Designing a minibinder against a CbrC family protein

The target is a CbrC family protein with this sequence: MKDPVTTAELPSFPYHPDPMATGSVVAGDTECLCCGQRRGYVYVGPVYAAADVRAELCPWCIADGCAAERFEAQFTEVTGEAPTSVIRTVEQRTPGFSGWQQERWLTHCGDAAAYLGRVGTEELARYPEAAQNLRATLGETFFASLDADGQPTAYLFRCRVCAGHLAYADFT

The starting binder has this sequence: MSLEELMRRALEAYERGDYEAFEEWARRAVDELAEREGFKVSYLDLVPSGYVGVRIRDEEGNVIEVRFSTRSGALLTSFRRRR

Predicted starting complex, target first:
């Protein structure tokens, strides 16, 4: 059994600081496929593996890297430039998120950015630089249709170095 | 032919720029995957987010994606129920 550093608290995830708020981790009494324990929280996001992994994993087994190692899995994909250790941490020790198309983990300032969740036009009002970049990329009409709970939607990140906000849009 | 063999041929065609062959191999991979999973495909993306792979979705929002790992070269699968 792997035991995170906290007894009742979720593990810390520098690249995904509030996985309950984003919906990637939910309360649940399901046995973790990796450690066999029922610790009250489960990861419900994607698991990319050679094996057909469809059962739930607990966030502790993600944080310590054991789920990724046992199933040869990754939970997301970093496509930008970052140090190898950062890429490994994000892909193998960070809860991913569920997108309409394949998820992309943004990088900025030589680091991976921290994922903050889905946003639509209403939420983006609080992040003017990200909103302006999305408008410039998407056009006003498409930008106006962004919906945190539907599609199209956007995924919000914060640079861990400069604290700037980044986002990209998604739909089917 | 196995799903992995179909996907490998699709990848090889894509890398050499033979996009007609790529589409043929990739669609065969979709057919094999859909049949194996009993999946009624309502949406198909052959190059999701710029990766050579297959992502299929049914009318209930379930998603299956198959692609090669950029790290290991192994064929990866992900199944996700859309909620």
């Amino acid at each position: 059994m792997k035991d995170p550093v906290t007894t009742a608290e979720l593990p810390s995830f520098p690249y995904h600081p509030d996985p309950m708020a984003t919906g990637s981790v939910v309360a649940g009494d399901t046995e973790c496929l990796c450690c066999g324990q029922r610790r009250g929280y489960v990861y419900v996001g994607p698991v990319y593996a050679a094996a057909d992994v469809r059962a739930e994993l607990c966030p502790w087994c993600i944080a310590d890297g054991c789920a990724a190692e046992r199933f040869e899995a990754q939970f997301t994909e970093v496509t930008g430039e970052a140090p190898t250790s950062v890429i490994r941490t994000v892909e193998q020790r960070t809860p991913g998120f569920s997108g309409w198309q394949q998820e992309r983990w943004l990088t900025h300032c030589g680091d991976a950015a921290a994922y903050l969740g889905r946003v639509g036009t209403e939420e983006l009002a609080r992040y003017p630089e990200a909103a302006q970049n999305l408008r410039a990329t998407l056009g006003e009409t498409f930008f106006a249709s962004l919906d945190a709970d539907g599609q199209p939607t956007a995924y919000l990140f914060r640079c861990r170095v400069c604290a700037g906000h980044l986002a990209y849009a998604d739909f089917t | 032919m196995s799903l992995e063999e179909l996907m490998r041929r699709a990848l090889e065609a894509y890398e050499r720029g033979d996009y007609e062959a790529f589409e043929e191999w990739a669609r065969r991979a979709v057919d094999e995957l859909a049949e194996r999973e009993g999946f009624k495909v309502s949406y198909l993306d052959l190059v999701p987010s710029g990766y050579v792979g297959v992502r299929i979705r049914d009318e209930e929002g379930n998603v299956i994606e198959v692609r090669f790992s950029t790290r290991s070269g192994a064929l990866l699968t992900s199944f996700r129920r859309r909620r």

Every structure and every shift in binding described here is a computed prediction rather than a measurement.

What does R80->H do? The binder's R80, on strand 4, forms a salt bridge with target E103.

Result: The predicted effect is positive, and this becomes the working design. H80 rests against target G45 and P46 and hydrogen-bonds to S98. Binder R82 gains contact with target G99, while binder R55 loses its salt bridge to target E103. A compact polar ring probably fits this spot well enough to outweigh the lost charge pairing.

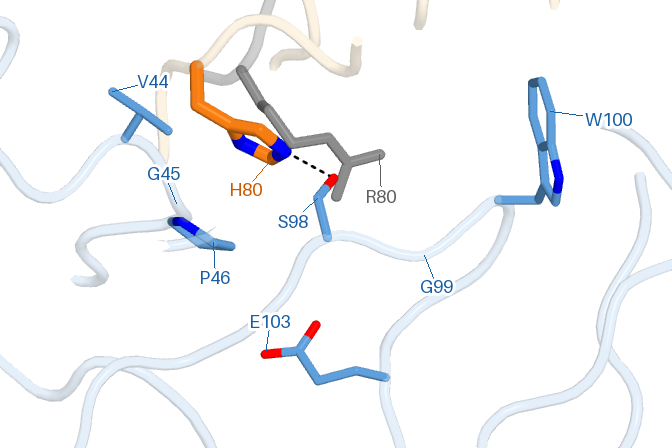
R80->H near target G45, P46, S98 and E103, with the old side chain gray, the new one orange and target residues blue. Each close-up shows one of several predicted models, with close polar atoms joined by dashes; the discussion ignores those that don't recur across predictions.

How does R55->P fare? On strand 2, binder R55 hydrogen-bonds to the backbone of target G99 and W100 and lies against Q101.

Result: Predicted affinity decreases sharply, and the change is dropped. No reliable complex emerges. Proline cannot donate those hydrogen bonds and probably distorts the strand too.

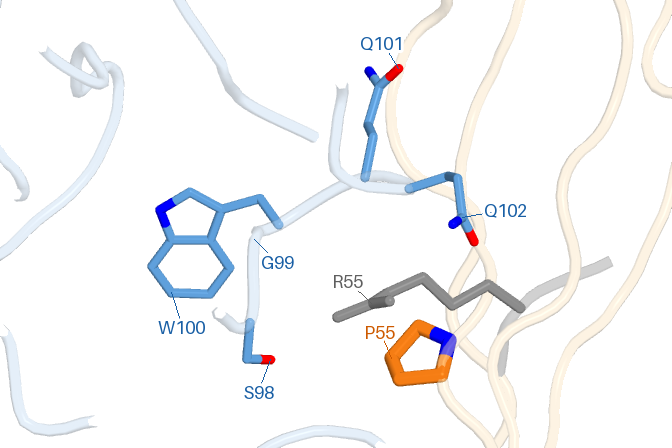
R55->P overlaid on the earlier pose, beside target G99, W100 and Q101.

What about S69->D/L76->R? Binder S69 on strand 3 grazes target Q74, while L76 on strand 4 nestles against target Y48, A49 and Q74.

Result: The design ranks far lower and is set aside, its placement on the target uncertain. Burying charge where leucine sat may be costly, although either change could be responsible.

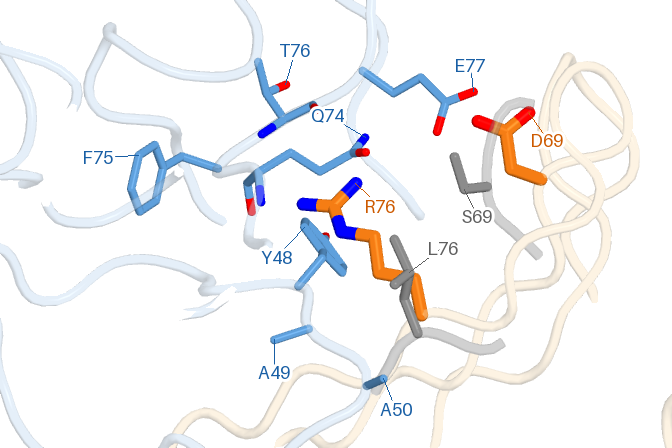
S69->D/L76->R overlaid on the earlier pose, near target Y48, A49 and Q74.

What follows from E37->D/R57->N/R67->A? Binder E37 on helix 2 pairs with target R54, and R57 on strand 2 touches target W100. Binder R67 on strand 3 contacts target Y48 and pairs with E77.

Result: The predicted effect is strongly negative, so the working design stays. The binding geometry is unresolved. All three side chains become shorter and may no longer reach their partners.

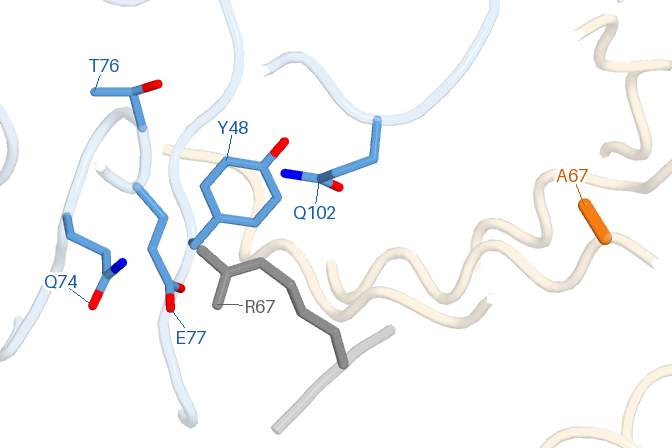
R67->A overlaid on the earlier pose, near target Y48 and E77.

Where does Y51->T/T77->V rank? The binder's loop residue Y51 lies against target E77 and Q102, and its T77 on strand 4 hydrogen-bonds to target A49, backbone to backbone.

Result: It ranks far lower, and neither change is kept. There is no dependable bound structure. Valine could make the same backbone bond, so the old contacts do not settle the cause.

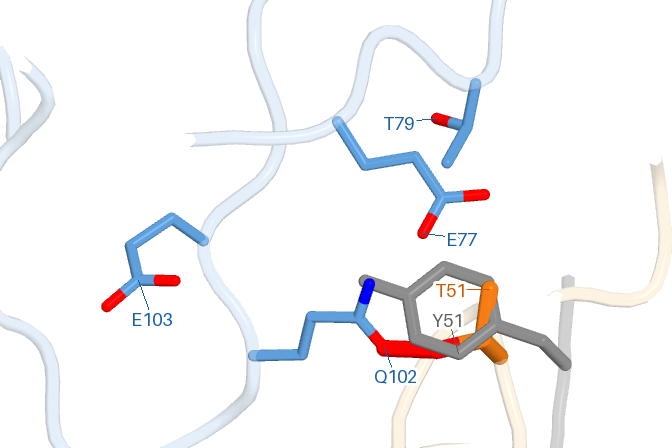
Y51->T beside target E77, T79 and Q102.

What happens with Y43->I/R67->E/F79->L? Binder Y43 on strand 1 touches target T172, and F79 on strand 4 touches target R54. Binder R67 meets target Y48 and forms a salt bridge with E77.

Result: The combination is predicted to impair binding severely and is discarded. The binder finds no convincing position. Placing glutamate opposite target E77 plausibly causes repulsion, though losing the aromatic rings may also matter.

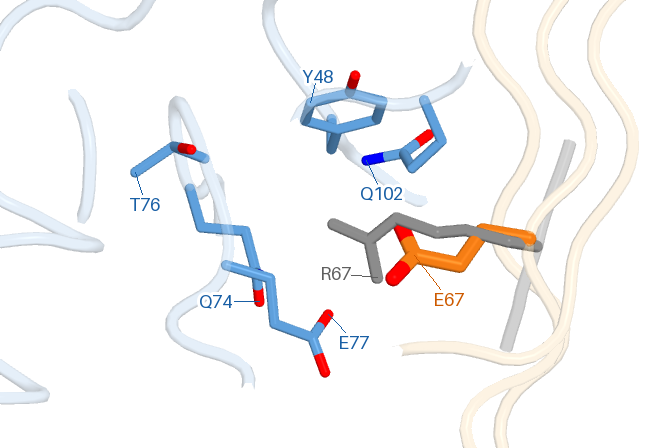
R67->E overlaid on the earlier pose, near target Y48 and E77.

What does E37->Q do? Binder E37 forms a salt bridge with target R54, and glutamine has a similar shape without the charge.

Result: Predicted affinity decreases, so E37 stays. Q37 still hydrogen-bonds to target R54, and binder R55 regains its salt bridge with target E103. The decline despite these contacts suggests that the negative charge itself is useful.

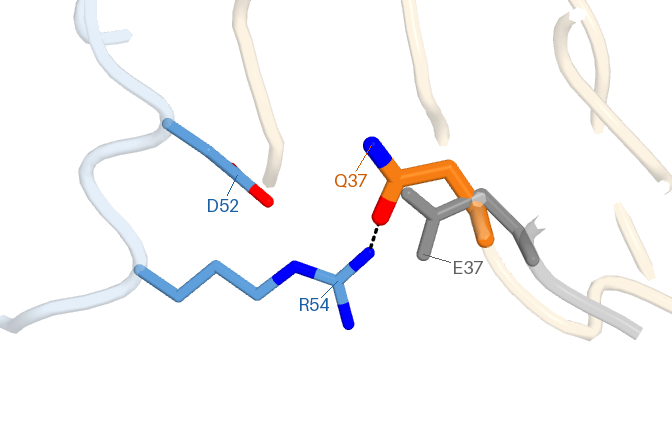
E37->Q beside target D52 and R54.

How does E37->K/E65->K/L76->S compare? Binder E65 on strand 3 hydrogen-bonds to target Y48 and touches Q102. Binder E37 pairs with target R54, and L76 covers target Y48, A49 and Q74.

Result: It ranks far below the working design and is dropped, with no trustworthy complex. Lysine may repel target R54 and serine offers little nonpolar surface, but their effects cannot be separated from that of K65.

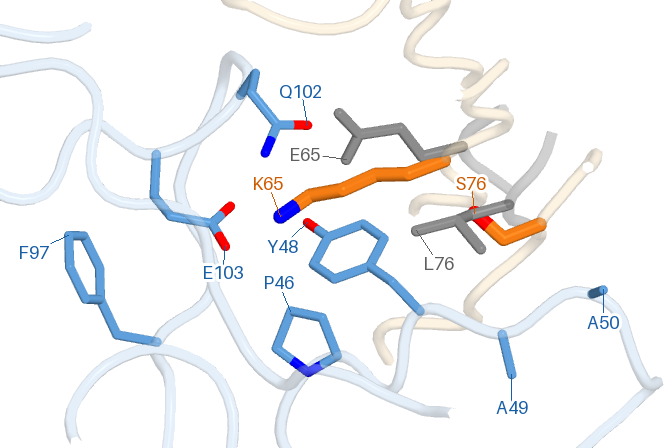
E65->K/L76->S overlaid on the earlier pose, near target Y48, A49 and Q102.

What comes of Y51->M/L76->F/H80->F? Binder Y51 touches target E77 and Q102, and L76 sits against target Y48, A49 and Q74. Binder H80 meets target G45 and P46 and hydrogen-bonds to S98.

Result: Predicted affinity decreases greatly, and nothing is carried forward. The bound arrangement is uncertain. Phenylalanine may be too bulky at position 76, and at 80 it cannot reproduce histidine's hydrogen bond.

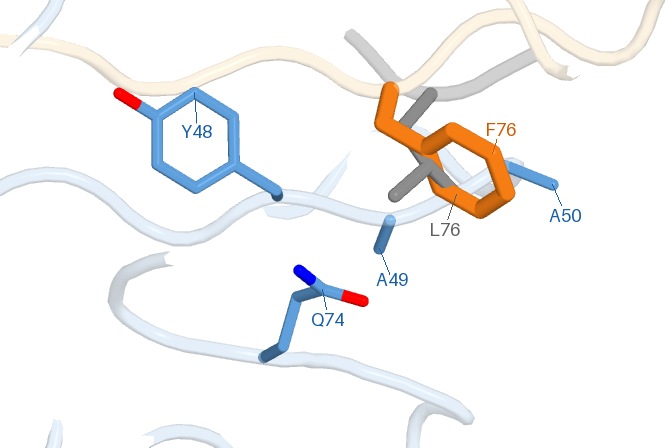
L76->F overlaid on the earlier pose, near target Y48, A49 and Q74.

What is the effect of L75->H? On strand 4, binder L75 only brushes target A49 and A50.

Result: The predicted effect is strongly negative, so leucine remains. The binder cannot be placed reliably, which such light contacts do not explain. Leucine might help maintain the binder's own shape.

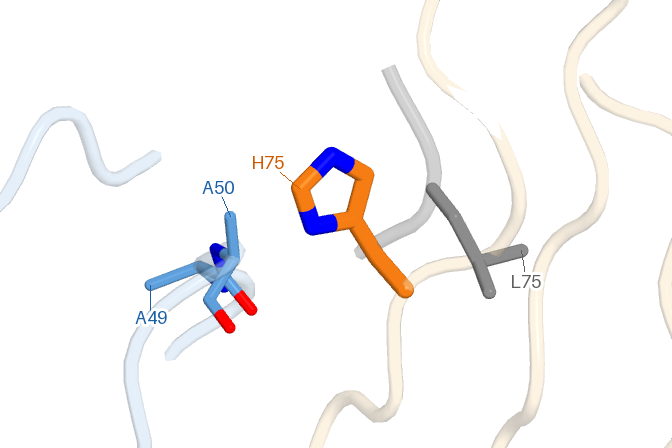
L75->H overlaid on the earlier pose, beside target A49 and A50.

And Y43->H/L76->H/H80->L? Binder Y43 touches target T172, L76 meets target Y48, A49 and Q74, and H80 contacts target G45, P46 and S98.

Result: This design ranks much lower and is left behind, without a credible binding mode. Nonpolar position 76 turns polar while polar position 80 turns nonpolar, and either mismatch could contribute, as could the change at 43.

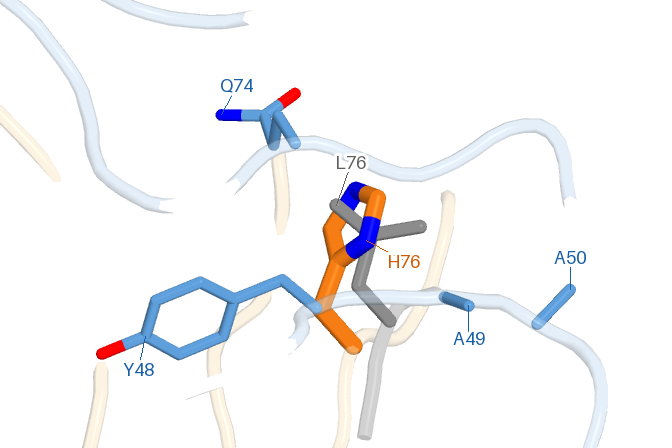
L76->H overlaid on the earlier pose, near target Y48, A49 and Q74.

How does Y51->H/E65->N/L75->Y turn out? Binder Y51 lies against target E77 and Q102, E65 engages target Y48 and Q102, and L75 skims target A49 and A50.

Result: These changes are predicted to impair binding greatly, and the working design holds. No clear complex forms in the prediction. Position 75 is a suspect because it is sensitive when changed alone, although tyrosine there is not tested separately.

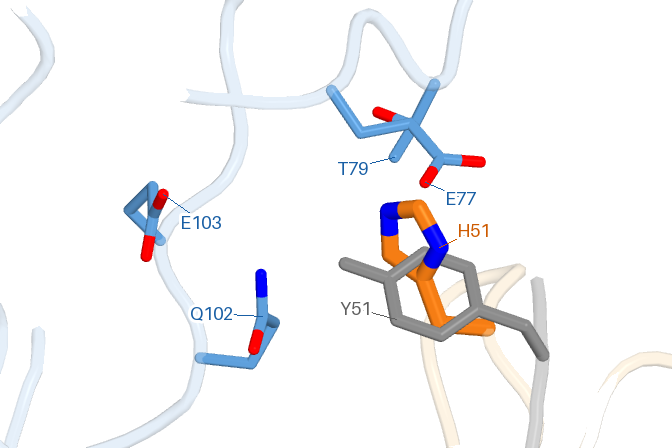
Y51->H overlaid on the earlier pose, near target E77 and Q102.

What does E65->Y/R71->K bring? Binder E65 hydrogen-bonds to target Y48 and touches Q102, while the binder's loop residue R71 forms a salt bridge with target E91.

Result: A large decrease in predicted affinity rules the pair out, and its contacts are uncertain. Tyrosine may crowd target Y48, and lysine, though still positive, may lack arginine's reach.

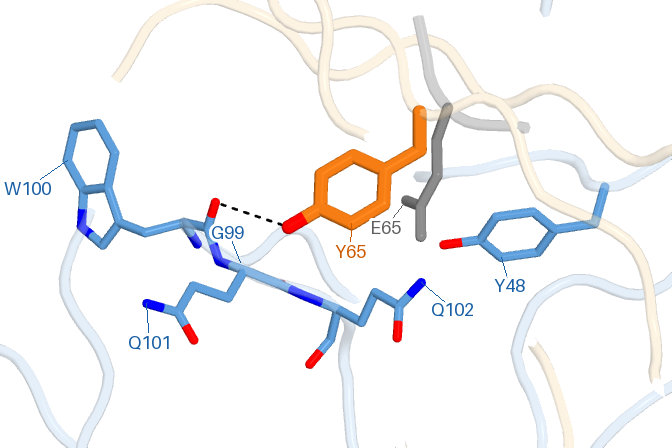
E65->Y beside target Y48, W100 and Q102.

Where does Y43->S/T77->W land? Binder Y43 rests on target T172, and T77 shares a backbone hydrogen bond with target A49.

Result: It ranks far lower and is not kept. W77 preserves the backbone bond and touches target A50, but S43 has no lasting target contact. Binder Y51 loses target E77, R55 loses contacts with target W100 and Q101, and E37 lies near the like-charged target D52. These scattered effects suggest that the whole binder shifts.

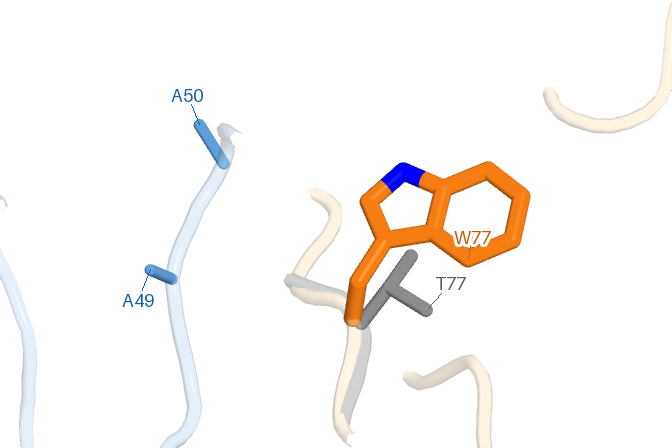
T77->W beside target A49 and A50.

What about R55->N/L76->Y? Binder R55 reaches the backbone of target G99 and W100 and touches Q101, while L76 fits against target Y48, A49 and Q74.

Result: The predicted effect is heavily negative, leaving the working design as it is. The binder has no settled position. Asparagine is probably too short to reach that backbone, and tyrosine may overfill leucine's space.

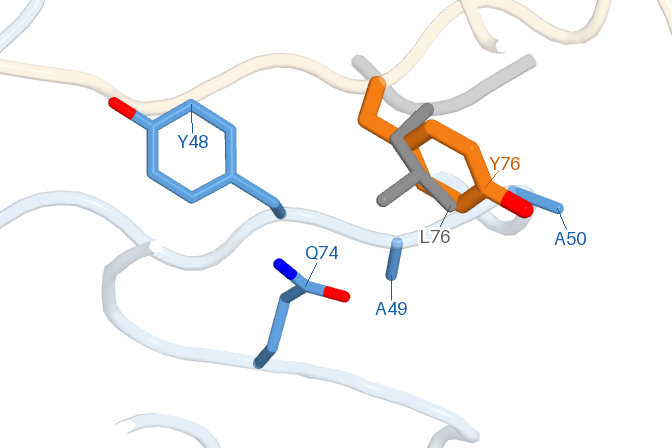
L76->Y overlaid on the earlier pose, near target Y48, A49 and Q74.

What happens with V47->Y/E65->D? Binder V47 on strand 1 makes no consistent target contact, and E65 hydrogen-bonds to target Y48 and touches Q102.

Result: Predicted affinity increases greatly, and both changes enter the working design. Y47 reaches target Q102, while D65 still touches target Y48 without the hydrogen bond. Binder R55 now bonds to target Y48 and pairs with E103, and binder L76 adds target A50. Hydrogen bonds from binder H80 to target S98 and binder R82 to target G99 disappear. Tyrosine may fill a gap and the shorter acid may make room for R55, but neither can be credited alone.

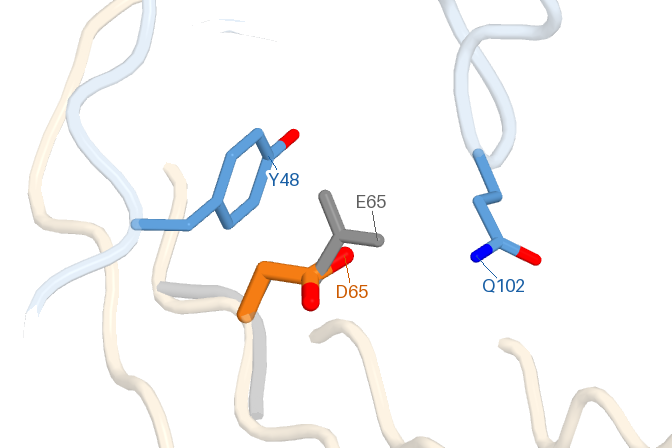
E65->D beside target Y48 and Q102.

How does Y14->S/Y51->P/D65->E fare? Binder Y14 on helix 1 has no regular target contact, Y51 now only grazes target Q102, and D65 leans on target Y48.

Result: The set is predicted to improve binding and becomes the working design. S14 stays off the interface. P51 sits against target E77 and Q102, with a backbone hydrogen bond to Q102. E65 hydrogen-bonds to target Y48 and Q102, despite lying near the negative E103.

Binder D45 and Y47 gain hydrogen bonds to target Q101, R55 trades target Y48 and E103 for S98, and R67 loses its salt bridge with target E77. Proline may stiffen the loop while glutamate extends the polar network, though their shares are unknown.

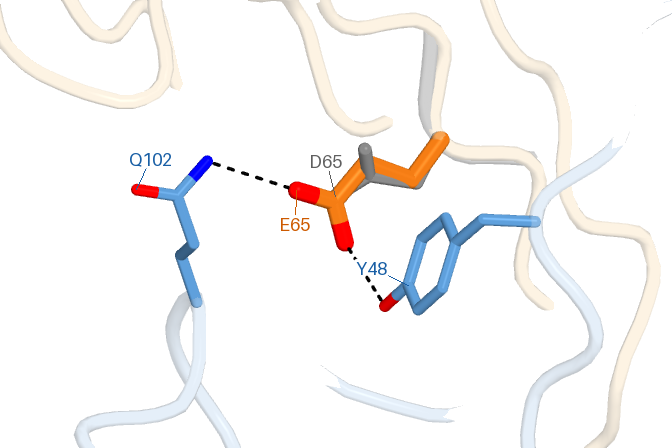
D65->E beside target Y48 and Q102.

What follows from E65->Q/R67->V/L75->F? Binder E65 hydrogen-bonds to target Y48 and Q102, R67 now bonds to target Y48 and pairs with E103, and L75 lightly contacts target A50.

Result: The design ranks far lower and is dropped, with no reliable bound structure. Valine cannot replace arginine's polar contacts, a plausible cause, though the other changes may contribute.

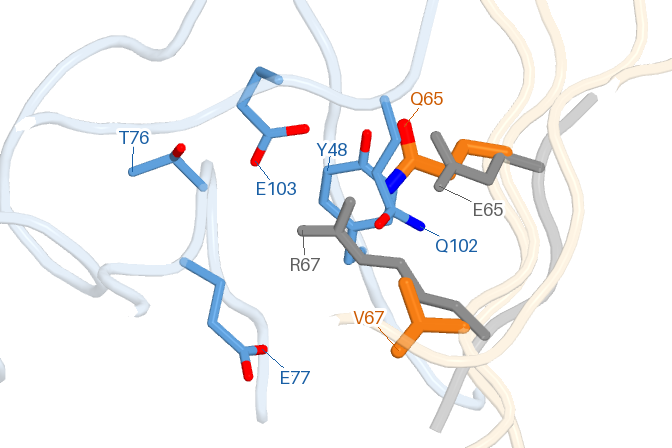
E65->Q/R67->V overlaid on the earlier pose, near target Y48, Q102 and E103.

The best design overall carries Y14->S/V47->Y/Y51->P/R80->H, with position 65 back at glutamate. It ranks far higher than the start, and its interface is predicted with confidence.

Its sequence is: MSLEELMRRALEASERGDYEAFEEWARRAVDELAEREGFKVSYLDLYPSGPVGVRIRDEEGNVIEVRFSTRSGALLTSFHRRR

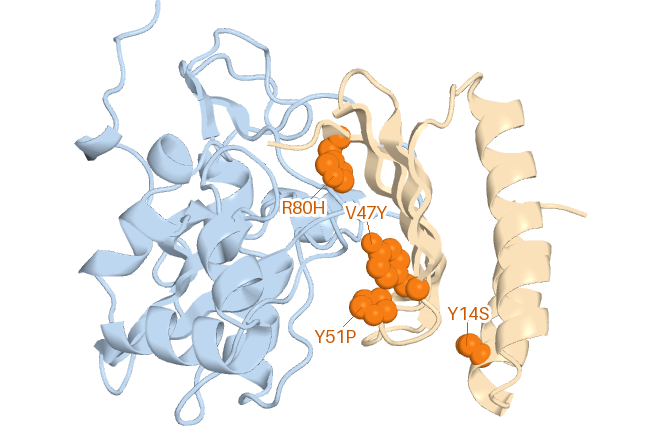
The final complex, with the target pale blue, the binder pale orange and side chains that differ from the start as orange spheres.

The predictions favor a binder whose strand 4 lies along target P46 to A50. That means a backbone hydrogen bond from binder position 77 to target A49, a medium-sized nonpolar leucine at 76, and histidine over arginine at 80. Leucine is also preferred at 75, despite its light contact.

Around target Y48 and the loop from S98 to E103, they favor long polar side chains at binder R55 and R67 and an acid at 65. Tyrosine at binder 47 and proline at 51 both meet target Q102, although each is supported only alongside other changes. Elsewhere, binder E37 is preferred over a neutral amide opposite target R54, and the best design keeps binder R71 against target E91 and binder R57 against target W100.

The clearest things to avoid in the binder, judging by predictions for single changes, are proline at 55, histidine at 75 and loss of the negative charge at 37. Combined changes argue more tentatively against aromatic, charged or small polar residues at 76, non-acidic residues at 65, and replacing Y43 or R67.